# Reading a minibinder interface on a bacterial isochorismatase

The surface covered on this bacterial isochorismatase had three parts: an exposed strand, a largely hydrophobic helix with its preceding loop, and a patch around a tryptophan. A 94-residue minibinder paired its fourth strand with the target's strand and laid side chains over the flanking regions.

Target sequence: MSTPANFNGQRPVINPDDAVMLLIDHQSGLFQTVGDMPMTELRARAAVLAKMATLAKMPVITTASVPQGPNGPLIPEIHQNAPHAKYVARKGEINAWDNPEFVEAVKATGKKAIN

Starting binder: GNAYAFSKSEIVSFLRALGYDDVEESDVVVVGAYDEYDDDDDYEYEINIYEFDGFYFIDFEVNGFGVAVVITTSEDLAYDLAESGAALLFADDQ

Modelled complex:
Amino acid sequence: MSTPANFNGQRPVINPDDAVMLLIDHQSGLFQTVGDMPMTELRARAAVLAKMATLAKMPVITTASVPQGPNGPLIPEIHQNAPHAKYVARKGEINAWDNPEFVEAVKATGKKAIN
Amino acid sequence: GNAYAFSKSEIVSFLRALGYDDVEESDVVVVGAYDEYDDDDDYEYEINIYEFDGFYFIDFEVNGFGVAVVITTSEDLAYDLAESGAALLFADDQ
Repeated sequence: MSTPANFNGQRPVINPDDAVMLLIDHQSGLFQTVGDMPMTELRARAAVLAKMATLAKMPVITTASVPQGPNGPLIPEIHQNAPHAKYVARKGEINAWDNPEFVEAVKATGKKAIN
Repeated sequence: GNAYAFSKSEIVSFLRALGYDDVEESDVVVVGAYDEYDDDDDYEYEINIYEFDGFYFIDFEVNGFGVAVVITTSEDLAYDLAESGAALLFADDQ
């Protein structure tokens, strides 16, 4: 048994049966930097994991880095395979965790038990 | 890898956003790993399970790219999802 010491914030509220899948920056311009795998194969693997979350009734949060730029928009396979996914539009933050809306979306899944 | 991948630094960012102000990467422990290789196509699949204070993070990587991350507080679910995800990723080899 261990108890966190000197915790200086809000205690996590995610119950043991809660899970969330994060699909971050699945954009064709970023996928092109992956060596040794064609983009079509990489998109397929991302899609199958998005489908796994749907079959498991797991919350999904998606986000994209500067989607109007060279990276391009989030690939369509993600929301096609996880239509319940919540997209969080960032305001230019390179690190998604610097975006407060993304952080709050992740934290909010801890209060919605999987029904 | 050159593509976005979920790392201990992103885990620390998440934990600090929750209020774990003093957490460092060394506090995040690897508790499971799956590593498979497809000789025919030279594809590598890595699934790592990380743990900190009852949080489990499952990072699914293909050729160094993080295709998904799952966060859960259920140890059993973390291992079940890692195994299911691995099986699904390997099925694309068939």

All structures and changes in binding described here were computed, not measured. Each mutant was made from the baseline, the best design so far. Replaced residues belong to the binder, and the residues they touch belong to the target.

## 1. Y20I/A68Y

Loop residue Y20 had no stable contact, while A68, on the pairing strand, lay against M21 and L49. Predicted affinity fell sharply. I20 reached I114 and Y68 added L23, but the binder shifted and its N63 lost a hydrogen bond to the target's D36. A large ring probably fitted poorly in the space alanine had occupied.

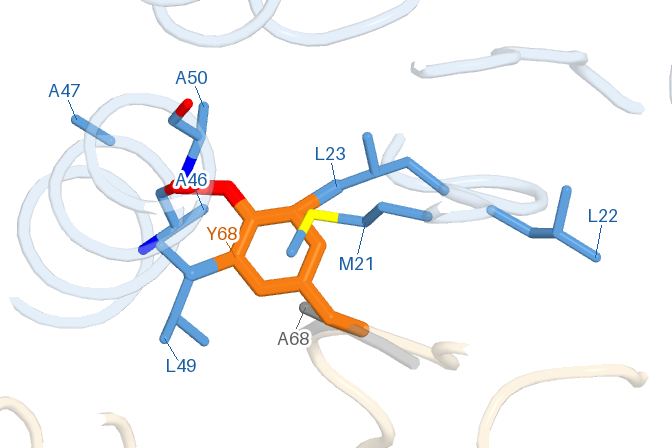
A68Y near target M21, L23 and L49, with the old side chain gray, the new one orange and target residues blue. The close-ups each come from a single predicted structure, whose polar contacts are dashed; the description keeps to bonds found in a majority of the models.

## 2. E36M/F65Y/V67L

E36, in the first strand, made no lasting contact. On the pairing strand, F65 touched H26, F31, V34 and L42, while V67 touched L49 and made a backbone hydrogen bond to H26. This mutant outperformed the starting design in silico and became the baseline.

M36 stayed out of contact, Y65 kept all its partners but H26, and L67 added R45. Leucine's longer reach toward the target helix may have helped, though no replacement was tested alone.

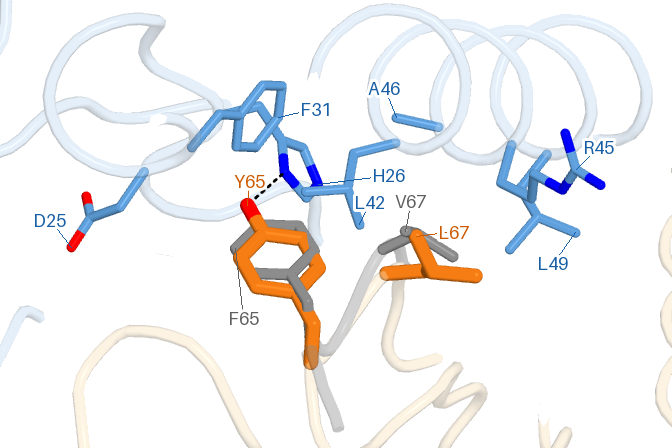
V67L and F65Y beside target H26, F31, L42, R45 and L49.

## 3. F6L/V62L

In this baseline, loop residue F6 had no consistent partner, and V62 in the third strand touched only M37. The modelled interface improved, and both replacements were carried forward. L6 settled on W97, while L62 spanned M37, L42 and R45. Either leucine could have helped by covering more nonpolar surface.

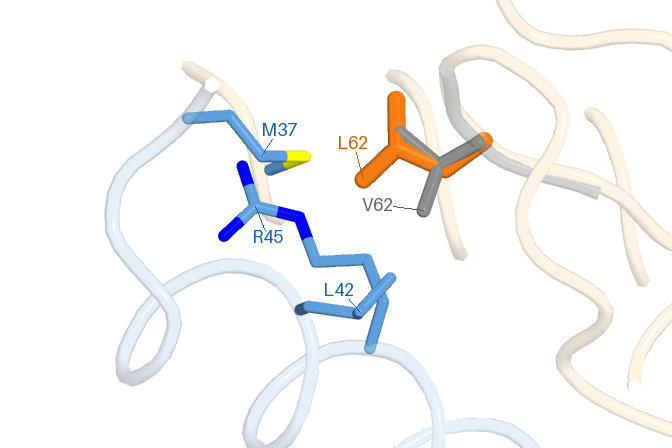
V62L with target M37, L42 and R45.

## 4. F14Y/Y65L

F14, in the first helix, rested on W97, V103, V106 and K107. Y65 now covered V34, D36, M37 and L42 and hydrogen-bonded to D36. The mutant scored about level with the baseline and was not kept. Y14 preserved all four contacts, but L65 retained only L42. The contacts do not explain why that loss was tolerated.

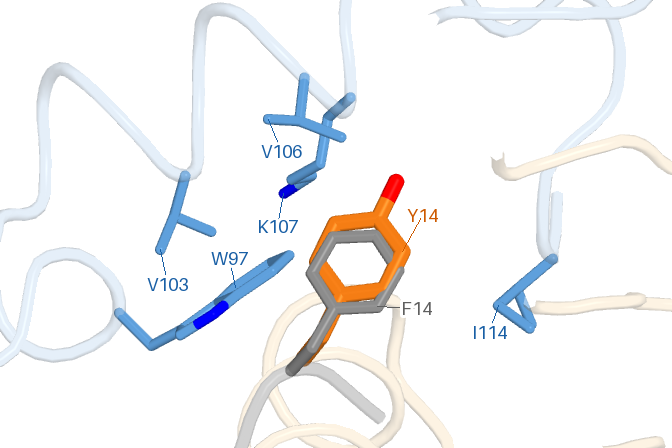
F14Y among target W97, V103, V106 and K107.

## 5. L62V/D93I

L62 touched M37, L42 and R45, and D93 in the second helix formed a salt bridge with R45. Predicted affinity was essentially unchanged, so the baseline stood. V62 held only M37 and I93 grazed R45, while the binder shifted and its Y43 met R45. That rearrangement may have compensated, and neither original side chain appeared indispensable.

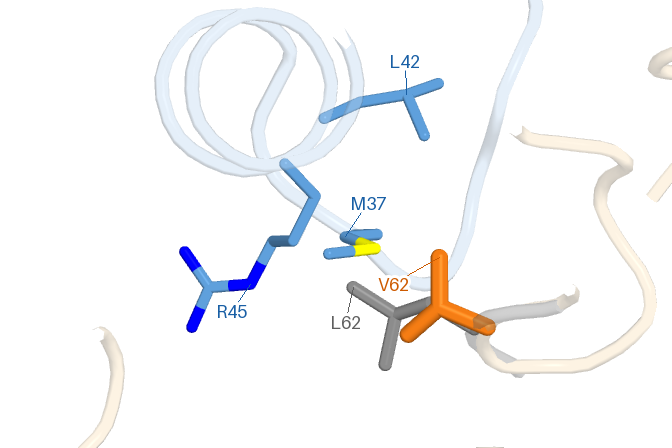
L62V facing target M37, L42 and R45.

## 6. A17S/F55L/L89Y

A17 in the first helix made a backbone hydrogen bond with K107, F55 in the third strand touched I114, and L89 in the second helix lay on R45 and L49. The mutant underperformed in silico. S17 and L55 kept their contacts, but Y89 lost L49, and the binder's Y43 and N63 left the target's M37. Poorer hydrophobic packing may have outweighed the hydrogen bonds gained elsewhere.

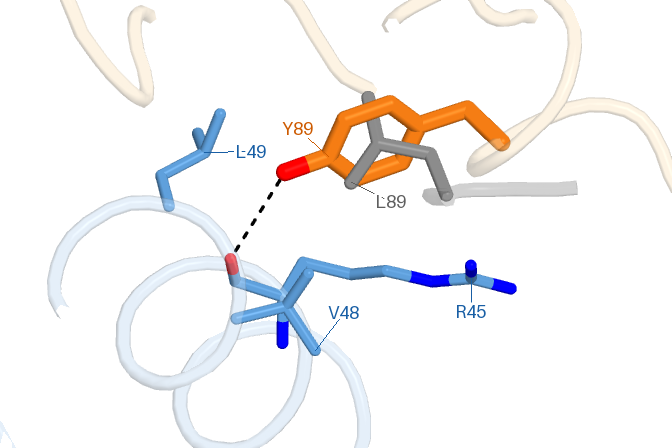
L89Y next to target R45, V48 and L49.

## 7. Y65F/A68E/S74I

Y65 hydrogen-bonded to D36, A68 faced M21 and L49, and loop residue S74 only brushed D18. This mutant scored far below the baseline. Its placement was too uncertain to assign contacts. Phenylalanine had already been accommodated at 65, so burying glutamate's charge among hydrophobic side chains is the likelier cause.

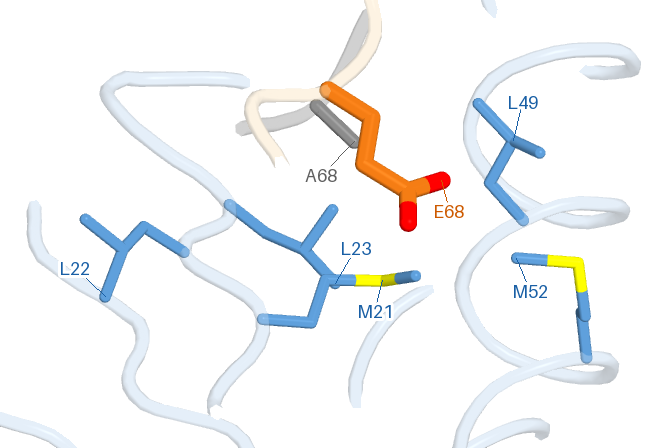
A68E laid onto the earlier design's pose, near target M21, L23 and L49.

## 8. L6V/F55L/D93L

L6 touched W97, F55 touched I114, and D93 paired with R45. The modelled interface deteriorated. L55 still met I114, but V6 no longer held W97 and L93 scarcely reached R45. Since mutant 5 had tolerated losing that salt bridge, the shorter residue at 6 or the recurring F55L seems more suspect.

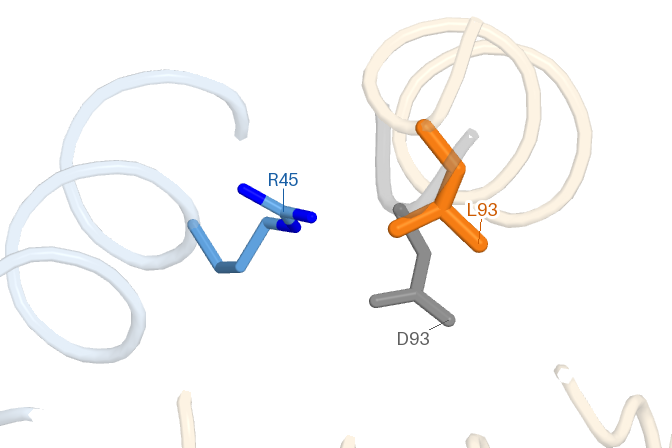
D93L beside target R45.

## 9. Y43M/F60I/T73L

Y43 in the second strand covered M37 and E41, F60 in the third touched L49, and loop residue T73 hydrogen-bonded to D18. Predicted affinity fell. L73 gained a backbone bond to D18 and packed against it and A113, but M43 lost steady contact and I60 hardly met L49. The binder's D41 also approached the like-charged target E41. Removing two broad rings plausibly left the target helix less well covered.

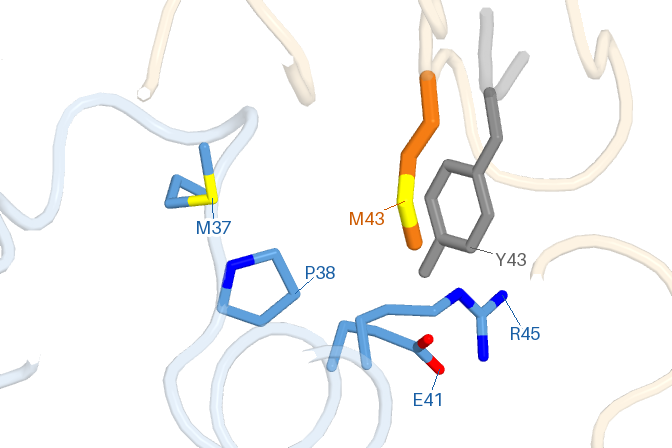
Y43M near target M37, P38, E41 and R45.

## 10. L18Y/Y65I/T72R

L18 in the first helix touched K107, and Y65 covered the loop around D36. T72, on the pairing strand, touched A19 and bonded to the backbone of D18. The mutant underperformed by a wide margin in silico.

Y18 kept K107, I65 lost D36, and R72 hydrogen-bonded to A19, V106 and T109. The binder shifted, separating its L6 from the target's W97. Accommodating the long arginine may have disturbed the fit.

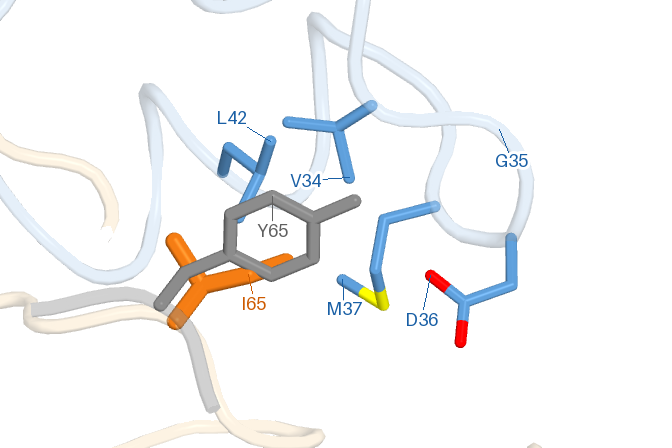
Y65I against target V34, D36, M37 and L42.

## 11. N2G/D92A

Near the N-terminus, N2 grazed D25 and L30. D92 in the second helix touched V48 and formed another salt bridge with R45. The modelled interface was about as good as before, and the baseline remained. G2 made a backbone hydrogen bond with I24, and A92 packed against R45. The new bond may have offset the lost charge pair, or that pair contributed little.

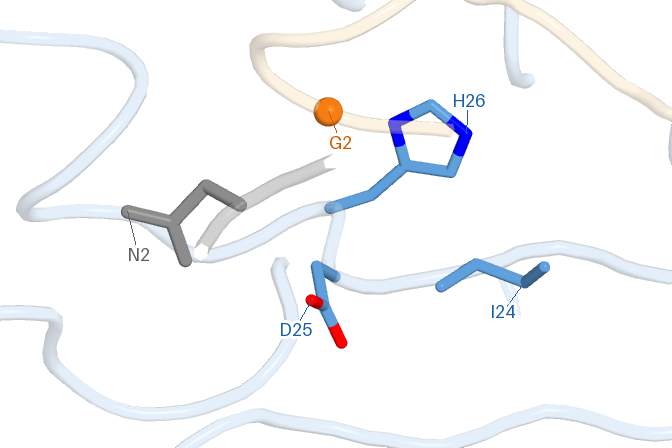
N2G near target I24, D25 and H26, with the old binder laid onto the new pose.

## 12. E10F/Y65V

E10 in the first helix lay on W97, while Y65 touched V34, D36, M37 and L42. The pair scored below the baseline. F10 reached both I24 and W97, but V65 kept only V34 and L42. The binder also lost its L6 contact with W97 and two interactions with K107. Because reduced contact at 65 had been tolerated in mutant 4, disruption around the first helix may have mattered.

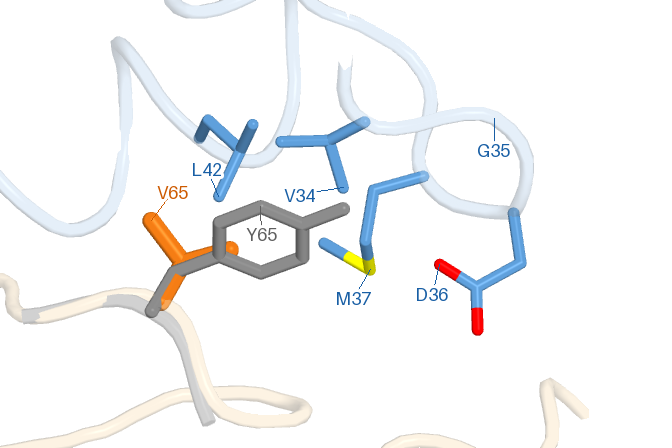
Y65V with target V34, D36, M37 and L42.

## 13. G1S/I71V/D93S

G1 lightly touched D25, and D93 paired with R45. I71, on the pairing strand, bonded backbone to backbone with V20 and packed against L22. Predicted affinity held roughly steady, and the replacements were not adopted. S1 grazed L30, V71 lost L22 but kept the backbone bond, and S93 hydrogen-bonded to R45. Preserving the strand pairing probably mattered more than one methyl group.

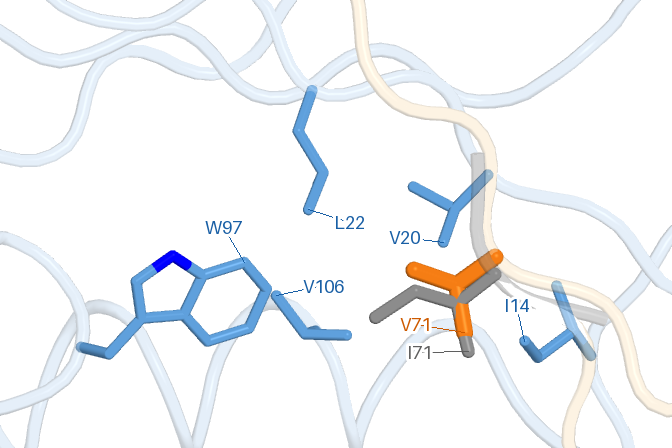
I71V beside target V20 and L22.

## 14. F14W/Y65A/T73W

F14 occupied the W97 patch, Y65 covered the D36 loop, and T73 hydrogen-bonded to D18. In silico, the mutant underperformed the baseline. The binder shifted: W14 retained only W97, A65 only V34, and W73 touched D18 without the hydrogen bond. With three sites weakened together, no single cause could be assigned.

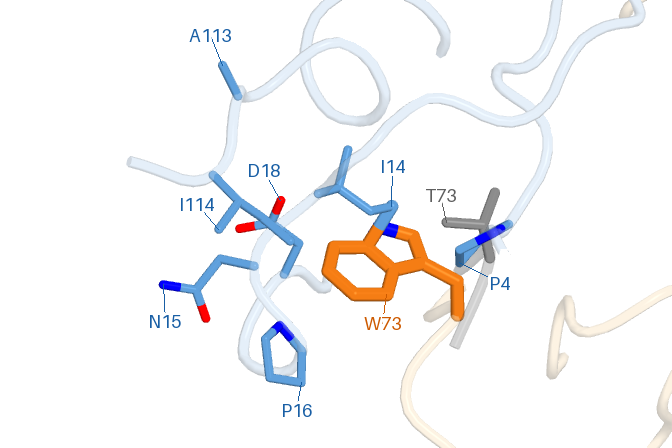
T73W near target I14, D18 and A113.

## 15. N2R/L88D

N2 skimmed D25 and L30, while L88 in the second helix rested on M52. Predicted affinity dropped. R2 made only glancing contact with D25 and N95, as did D88 with V48 and M52. A short, charged side chain was probably a poor substitute for leucine on this hydrophobic surface.

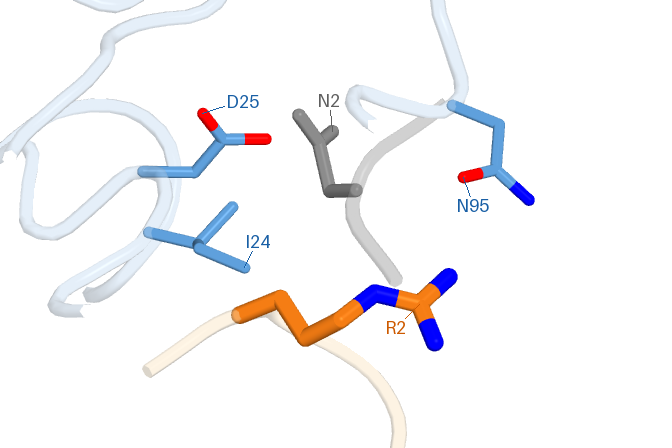
N2R near target I24, D25 and N95, with the old binder laid onto the new pose.

## 16. F14Y/A68V

F14 touched W97, V103, V106 and K107, and A68 faced M21 and L49. The modelled interface deteriorated. Y14 kept its partners and V68 added L23, but the binder shifted, pulling its Y43, L62 and N63 off the target's M37. F14Y had been tolerated in mutant 4, which suggests that even valine crowded position 68.

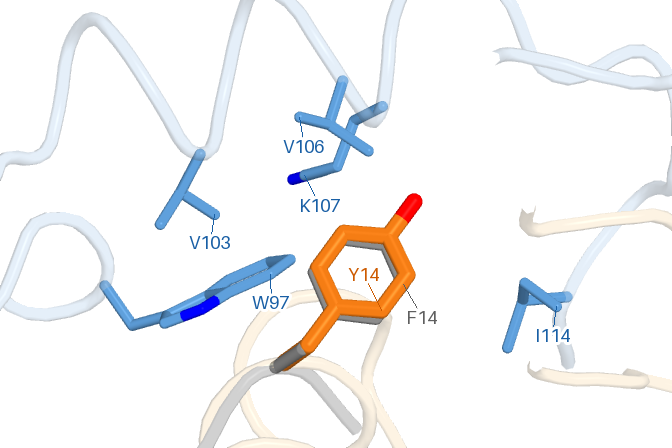
F14Y with target W97, V103, V106 and K107.

## The best design and what this target wants

Mutant 3 was the best overall. It carried F6L/E36M/V62L/F65Y/V67L and scored above the starting design, with a confidently predicted interface.

Final binder: GNAYALSKSEIVSFLRALGYDDVEESDVVVVGAYDMYDDDDDYEYEINIYEFDGFYFIDFELNGYGLAVVITTSEDLAYDLAESGAALLFADDQ

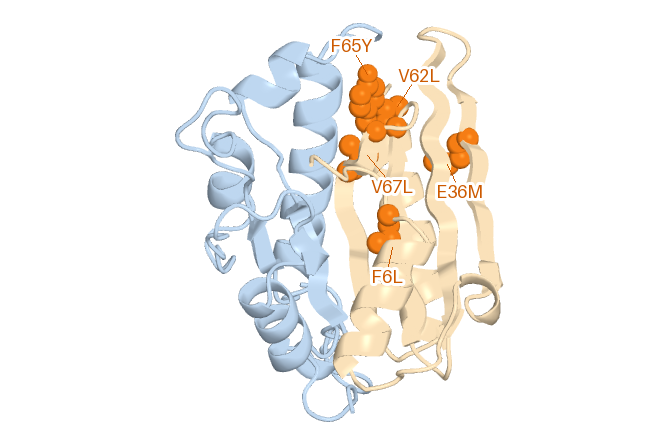
The final complex, with the target pale blue, the binder pale orange and side chains that differ from the start as orange spheres.

The predictions favored a binder strand, residues 67 to 72, that hydrogen-bonded along the target's backbone at H26, L22, V20 and D18. Within it, position 68 appeared to need alanine: every mutant with a larger residue there scored lower, although each also carried other replacements.

Around that strand, the models favored hydrophobic coverage. Binder L62, L67, L88 and L89, with the rings of Y43 and F60, covered the target from M37 to M52. Tyrosine suited binder position 65 against the D36 loop, though leucine was tolerated. On the target's W97 patch, binder L6 and a phenylalanine-sized ring at 14 fitted well.

The salt bridges from binder D92 and D93 to target R45 each appeared replaceable. The predictions argued against acidic residues at binder positions 68 and 88, and against bulky replacements that gained local contacts while displacing the rest of the binder.